A binder for this site on the PTS transporter subunit EIIB from Bacillota had to handle oily and charged chemistry side by side. The target's strands displayed phenylalanine and isoleucine close to arginine and lysine, with polar loops at the border. Covering hydrophobic side chains is generally favorable, but covering a charge strips away its water, which is costly unless a partner takes the water's place.

The target sequence: MNDKELAKKIYDLVGGSENIDSAMYCATRLKVMVRDKSKVKIKEIENLPKVKGSFFNAGQYQIILGTGLVDKVYDEFAPLLKGSSSSGEPTTKKF

The starting design, a 92-residue helical minibinder: SEKREMKESLKAMLRYARRMKKRLRNANSKKGKQIRAILDSFEAEFIAFEERLDEAGDDEEAIEELMYEFGELVEDFEGFKEYAREARRRAN

The two are predicted to dock like this:
Amino acid sequence: MNDKELAKKIYDLVGGSENIDSAMYCATRLKVMVRDKSKVKIKEIENLPKVKGSFFNAGQYQIILGTGLVDKVYDEFAPLLKGSSSSGEPTTKKF
Amino acid sequence: SEKREMKESLKAMLRYARRMKKRLRNANSKKGKQIRAILDSFEAEFIAFEERLDEAGDDEEAIEELMYEFGELVEDFEGFKEYAREARRRAN
């Protein structure tokens, strides 16, 4: 599974643009602020290739992808958020 | 200095993460393996962050930017520690 396919599956499994307030990443983790935690298909995300684990910190869902991968996945993930016409612009900054 | 304090905090968090990993080194459950992988991720971030602090040198603006990011890193690690405590309690 390439990085684009991985980003799209994560996007769909967290609930798509309807459930995403913002996204960012750090050195090893993709961080997705979600609106409704119950819509996140956690087990399916954790079973994706290259996903090492995940956890919630309050409403922020964090997905561990590791160094070298997370930035590539984020670059494919961020454009999917801009396809939403109903939400304000998500935060797409990286750290 | 602010930079020295962040480096000492990084060392403390790194030691904590390494102690947790030692407790989990024989964990065979899916949750235990995931917690260990998350700890590996935080260790890598602490090490990378220390390198960024070194690269910033005496640049006060760069150090101030890193201070904001450091606050988020600490909050993320504290949130993860709470998550891990909850997962451990449910296993027992």

All the structures and binding outcomes here came from computational prediction, and none was measured.

The starting binder met the target with its second and third helices. Its I38, F42, F80 and Y83 gathered around target F55. Binder E45 and D76 both formed salt bridges with target R29, while binder K30 and Q34 hydrogen bonded to N47 and E46 on a target helix. A script chose the substitutions, and each mutant was built on and compared with the current lead, the best design up to that point.

## Mutant 1: positions 8, 69 and 74

With E8R, E69D and V74A, the binder came out ahead of the starting design in the prediction. On helix 3, E69 had rested against target F95, whereas the shorter aspartate formed a salt bridge with target K93. Positions 8 and 74 had no lasting contact with the target before or after. The new charge pair was a plausible source of the gain, though its effect could not be separated from the others. All three substitutions were carried forward.

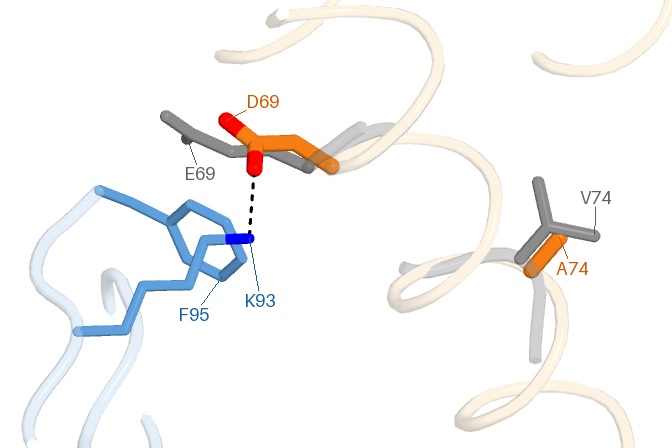
E69D and V74A with target K93 and F95, showing old side chains in gray, new ones in orange and target residues in blue. In every panel, a dashed line is a polar contact in that particular model; the text counts only contacts that most of the models share.

## Mutant 2: positions 34 and 69

The pair Q34H and D69I ranked far lower than the current lead. On helix 2, histidine kept the glutamine's contact with target E46 and also reached target G53. Isoleucine gave up the salt bridge to target K93 and leaned on target F95, as binder E45 now did too. The added packing may have been poor compensation for a lost charge pair, or histidine may have suited its site less well. Neither was kept.

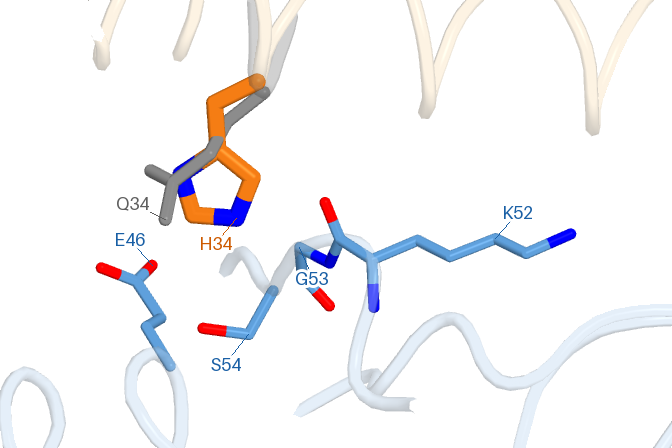
Q34H beside target E46, K52, G53 and S54.

## Mutant 3: positions 45 and 80

A mutant carrying E45A and F80L was predicted to bind much more weakly. In the lead, E45 on helix 2 lay against target A27 and T28, hydrogen bonded to the side chain and backbone of T28, and paired with target R29. F80 on helix 3 touched target F55. The mutant could not be placed reliably on the target, so its contacts were unknown. Alanine cannot supply glutamate's polar interactions and leucine has no aromatic ring, so either loss could have mattered.

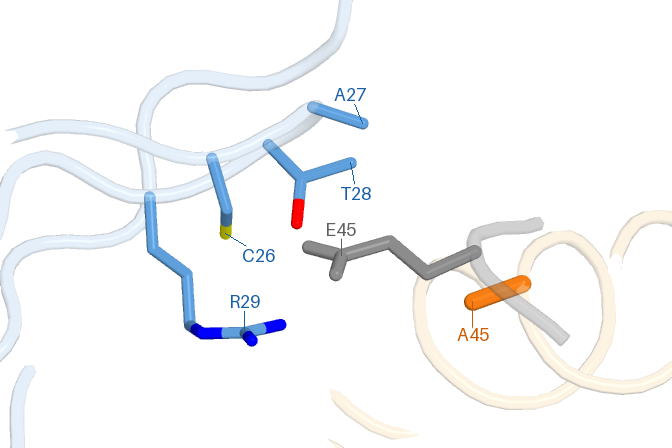
E45A near target C26, A27, T28 and R29.

## Mutant 4: positions 52, 76 and 79

R52I, D76Y and G79W together came out far behind. Binder D76 had formed salt bridges with target R29 and K31 and a hydrogen bond with target Q62. Binder R52 had only grazed target F95, and G79 had just skimmed the target strand from F55 to N57. No dependable bound arrangement emerged. Tyrosine removed a negative charge from between positive ones, and tryptophan may have been too large for the space over glycine. The lead stayed as it was.

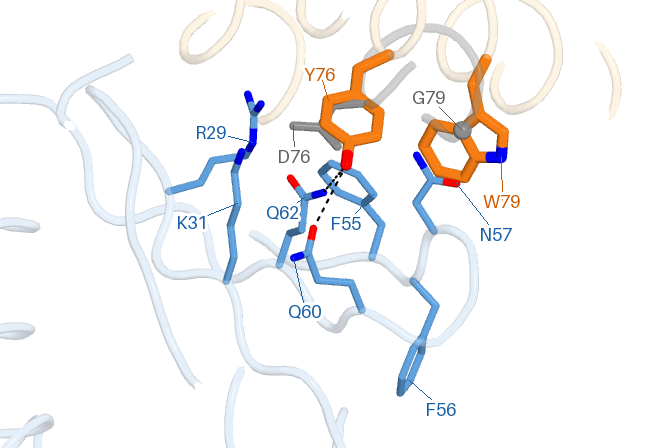
D76Y and G79W with target residues including R29, K31, F55, N57 and Q62.

## Mutant 5: positions 37, 42 and 72

Predicted binding was far worse with A37M, F42R and E72G. On helix 2, A37 had sat against target K52, and F42 against target R29 and F55, while binder E72 had no regular partner. The prediction left the mutant's position uncertain. One likely difficulty was that F42R replaced a hydrophobic ring with a positive charge next to the target's own arginine, although the other substitutions may have contributed. The set was dropped.

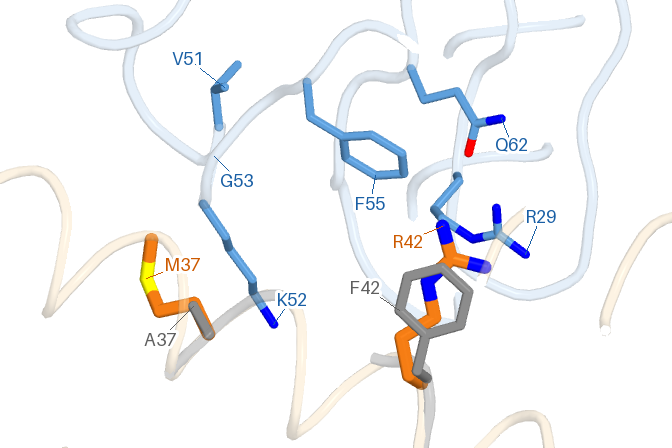
F42R and A37M, laid onto the lead's pose, near target R29, K52, G53 and F55.

## Mutant 6: positions 34, 45 and 52

The combination of Q34F, E45I and R52L ranked much lower. All three traded polar side chains for hydrophobic ones on helix 2, where Q34 had touched target E46, E45 had engaged target T28 and R29, and R52 had brushed target F95. There was no trustworthy complex to inspect. As with alanine earlier, isoleucine at 45 could offer neither the threonine nor the arginine a polar partner, which suggested a shared cause.

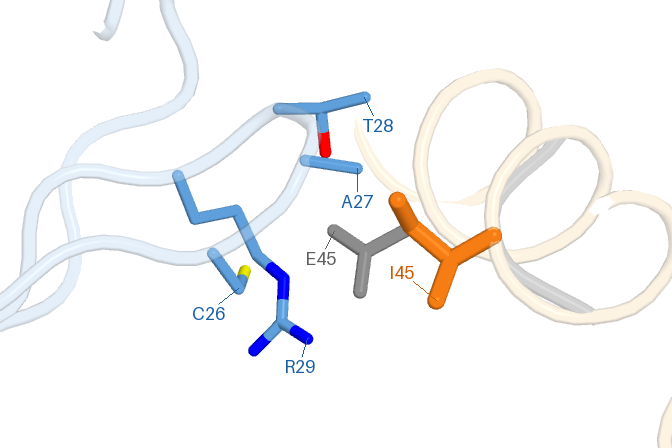
E45I, laid onto the lead's pose, beside target A27, T28 and R29.

## Mutant 7: positions 31, 37 and 38

After K31R, A37V and I38H, the binder was predicted to bind worse. Arginine lost the faint contact that binder K31 had with target E46, and valine met target K52 just as alanine had. I38 had nestled against target G53, F55 and I64. Histidine kept the latter two and hydrogen bonded to the backbone of target S54.

Elsewhere, binder K30 lost its hydrogen bond to target N47, and binder F42 came away from target F55. A polar ring in this hydrophobic spot may have disturbed its neighbors by more than a new hydrogen bond could repay. The lead was unchanged.

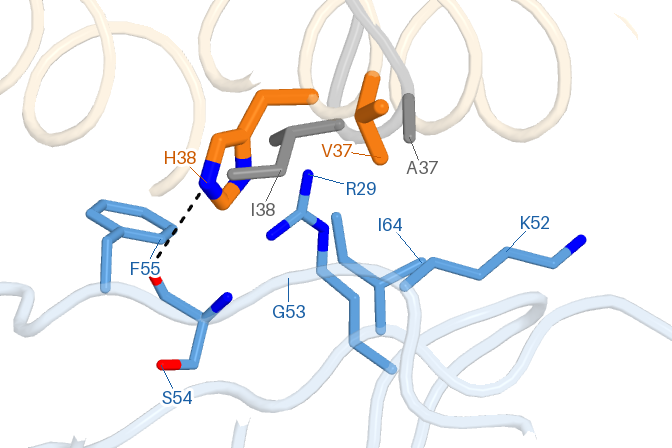
I38H and A37V with target residues including K52, G53, S54, F55 and I64.

## Mutant 8: positions 31, 45 and 80

K31N, E45H and F80L left the design far behind in the prediction. Binder K31 had little contact to lose, but E45 had held target T28 and R29, and F80 had lain on target F55. The mutant had no convincing placement. Histidine can hydrogen bond, yet it lacks the negative charge that complements arginine. Because F80L was present again, the two central changes could not be told apart.

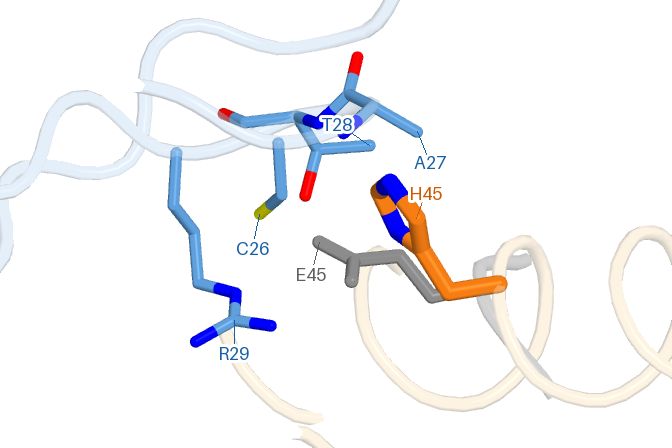
E45H, laid onto the lead's pose, near target A27, T28 and R29.

## Mutant 9: positions 38, 44 and 75

The mutant with I38V, A44Y and E75S was predicted to bind more tightly. Valine, smaller than isoleucine but still branched and hydrophobic, preserved the contacts with target G53, F55 and I64. A44 on helix 2 had made no consistent contact, whereas tyrosine reached the target's loop residues T28 and T67. On helix 3, E75 had hardly met target N57, but serine hydrogen bonded to it, with a backbone hydrogen bond as well.

Other binder residues gained partners on the target too: K31 formed a salt bridge with E46, D76 hydrogen bonded to N57, and Y83 touched F56. The benefit probably came from widening the interface while preserving its center. This mutant became the current lead.

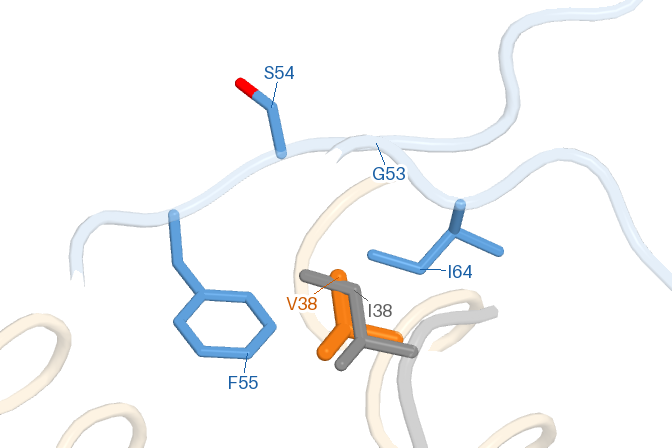
I38V against target G53, S54, F55 and I64.

## Mutant 10: positions 37, 45 and 68

Introducing A37W, E45D and Y68L gave a design that ranked far below the new lead. Aspartate kept the salt bridge to target R29 but lost glutamate's contacts with target A27 and T28. Tryptophan, for all its bulk, still touched only target K52, and position 68 remained out of contact. Binder Y83 also slipped off target F56. The cost could have come from the shorter acid, the large ring or a change within the binder, and none of the three was kept.

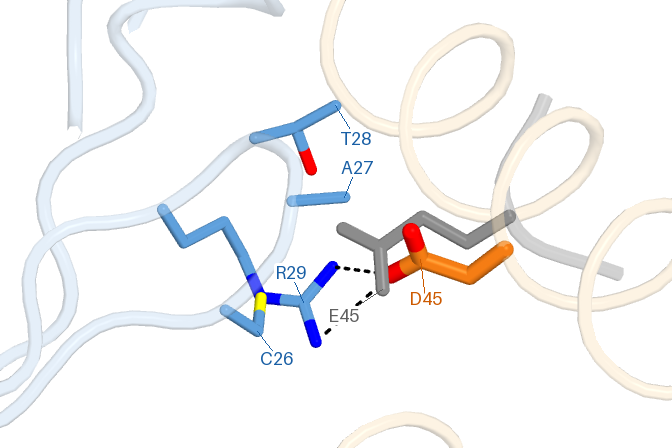
E45D beside target C26, A27, T28 and R29.

## Mutant 11: positions 80 and 83

With F80T and Y83H, predicted binding was much weaker. Threonine still reached target F55, as phenylalanine had, but histidine made only glancing contact with target F55 and F56, where tyrosine had been well seated. Both changes made this stretch of helix 3 smaller and more polar, probably leaving the target's phenylalanines less well covered. The lead retained both of its original rings.

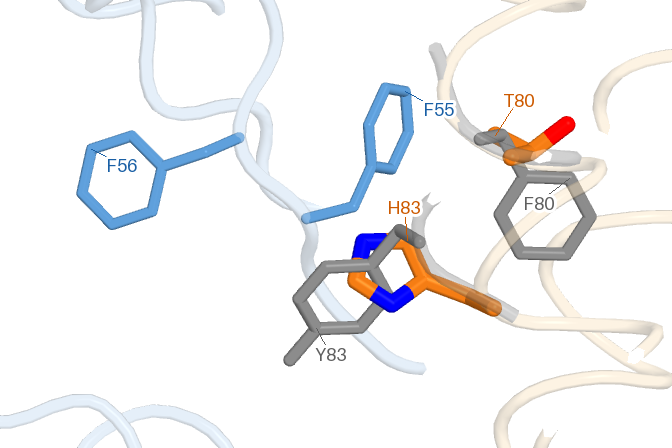
Y83H and F80T at target F55 and F56, with the old binder laid onto the new pose.

## Mutant 12: positions 45, 79 and 80

E45D, G79V and F80Q came out far behind the current lead. Aspartate again held only target R29. Valine pressed on target N57, which glycine had merely skirted, and glutamine took over phenylalanine's contact with target F55, now joined by binder D76. Meanwhile, binder V38 lost target G53, S41 lost target I64, and S75 lost its backbone hydrogen bond with target N57. Losses on both helices suggested that added bulk at 79 or added polarity at 80 had shifted the fit.

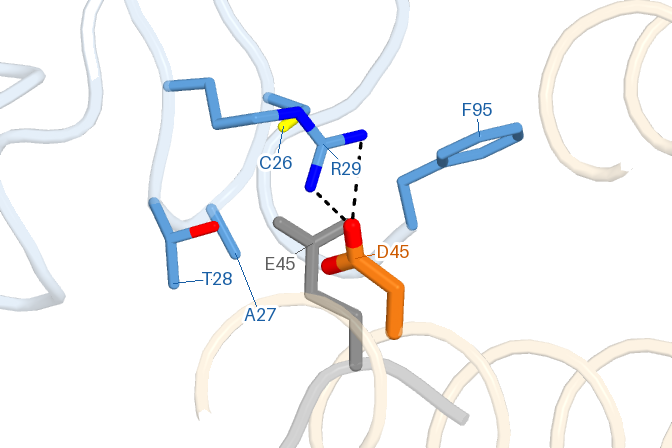
E45D with target A27, T28, R29 and F95.

## Mutant 13: positions 37 and 83

The double substitution A37K and Y83W was predicted to bind far worse. Lysine kept alanine's contact with target K52, placing like charges close together. Tryptophan stayed on target F55 but lost tyrosine's contact with target F56, so the larger ring did not reach more of the target. Repulsion, poorer ring fit or both could have explained the drop, and the pair was discarded.

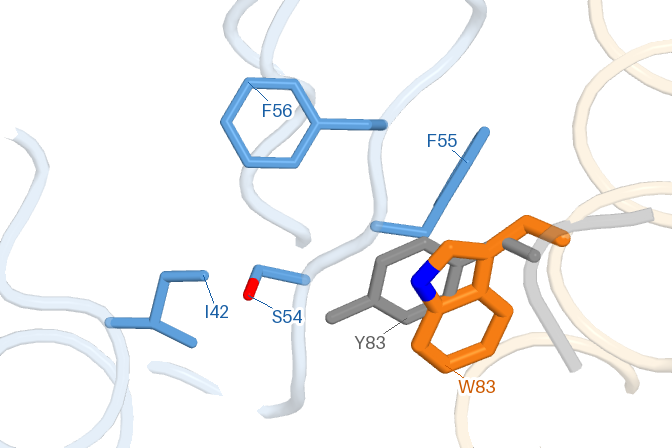
Y83W near target I42, S54, F55 and F56.

## Mutant 14: positions 42, 44 and 45

Combining F42E, Y44H and E45K produced a much lower-ranking design. In the lead, F42 had covered target R29 and F55, Y44 had lain along target T28 and T67, and E45 had bonded to target T28 and R29. The prediction could not settle where this mutant sat. Reversing the charge at 45 presumably opposed the target's arginine, while an acid at 42 would have been a poor neighbor for its phenylalanine.

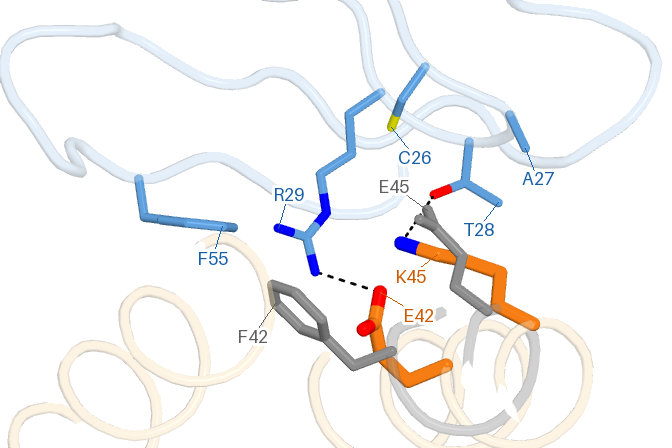
E45K and F42E with target A27, T28, R29 and F55.

## Mutant 15: positions 20 and 45

M20A with E45D ranked higher than the current lead. Position 20 on helix 1 had no persistent target contact in either form. Aspartate gave up target A27 and T28, kept the salt bridge to target R29 and touched target F95. Around it, binder S41 gained a hydrogen bond to target R29, Y44 reached target A27, and Q34 met target G53.

Both substitutions were carried forward. E45D had also appeared in mutants 10 and 12, so their losses probably owed much to the accompanying changes. Here the shorter acid seemed to fit well with its neighbors, although an indirect benefit from M20A could not be excluded.

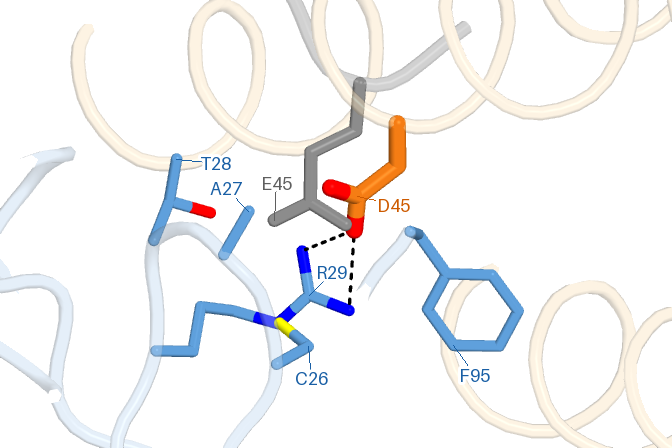
E45D among target C26, A27, T28, R29 and F95.

## Mutant 16: positions 30, 42 and 79

The binder bearing K30R, F42L and G79K was predicted to bind far more weakly. K30 had hydrogen bonded to target N47, F42 had rested on target R29 and F55, and G79 had lightly touched target F56 and N57. The new complex was too uncertain to interpret. Like tryptophan and valine before it, lysine may have crowded position 79, though losing the ring at 42 was another candidate. The lead stood.

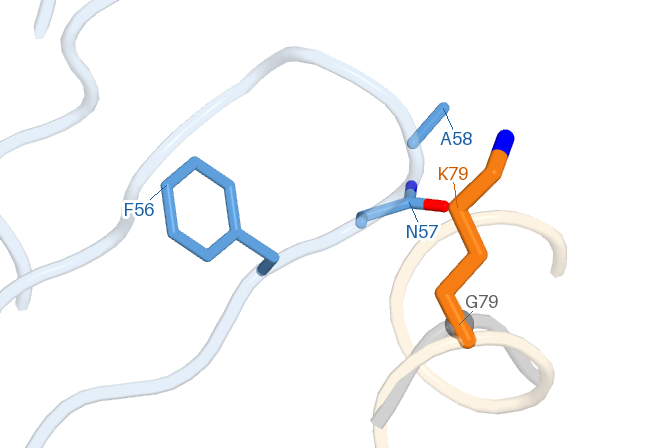
G79K, laid onto the lead's pose, beside target F56, N57 and A58.

## Mutant 17: positions 49, 50 and 91

F49L, E50R and A91L came out about level with the current lead. On helix 2, leucine lost the contact that F49 had made with target F95, while positions 50 and 91 had no stable target contact either way. That ring contact therefore appeared to contribute little, unless the other changes offset its loss. These substitutions were not adopted.

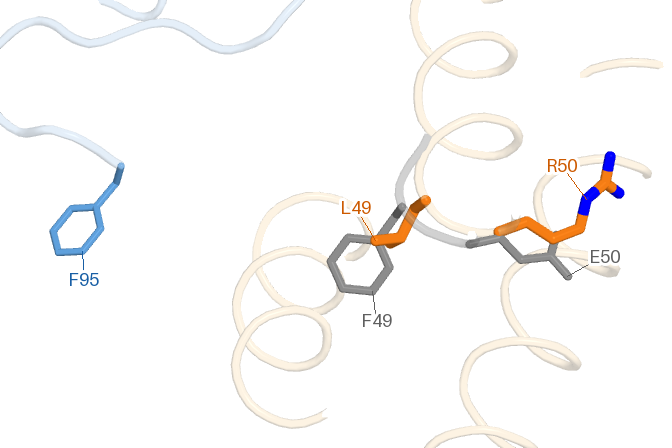
F49L and E50R with target F95.

## The final design and what the target favored

Mutant 15 was the best design overall, ranking far higher than the start with a confidently predicted interface. It carried E8R, M20A, I38V, A44Y, E45D, E69D, V74A and E75S.

Its sequence: SEKREMKRSLKAMLRYARRAKKRLRNANSKKGKQIRAVLDSFEYDFIAFEERLDEAGDDEEAIEELMYDFGELASDFEGFKEYAREARRRAN

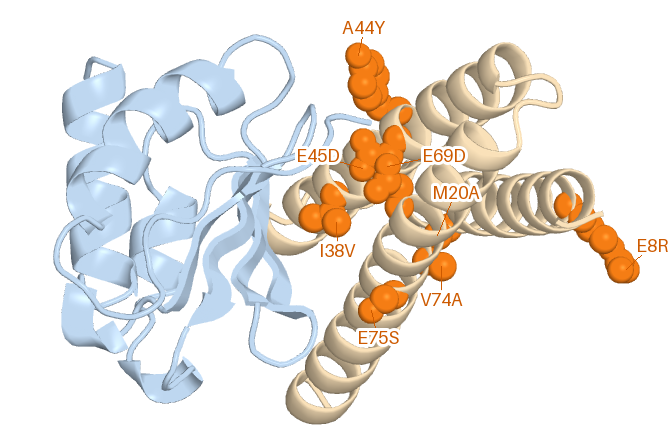
The whole final complex, with the target in pale blue, the binder in pale orange and side chains that differ from the start as orange spheres.

The predictions favored a hydrophobic cluster around target F55, made of a branched aliphatic side chain at binder position 38, phenylalanines at 42 and 80, and tyrosine at 83. Next to it they favored acids, with aspartate or glutamate at 45 facing target R29 and aspartate at 76 bridging target R29 and K31. Around this center, the best design placed tyrosine at 44 against the target's loops and used S41, S75 and K30 for hydrogen bonds. Contacts near the target's end seemed less important, since binder F49 could be replaced and the early salt bridge from binder D69 was absent from the final interface.

Designs fell behind when they removed or reversed the central acids, put polar side chains into the hydrophobic cluster, or enlarged binder A37 or G79. Because substitutions always came in groups, each of these preferences remained an inference. Taken together, the predictions favored covering the target's rings with hydrophobic side chains, answering its central positive charges with acids, and keeping positions 37 and 79 small where the helices passed its strands.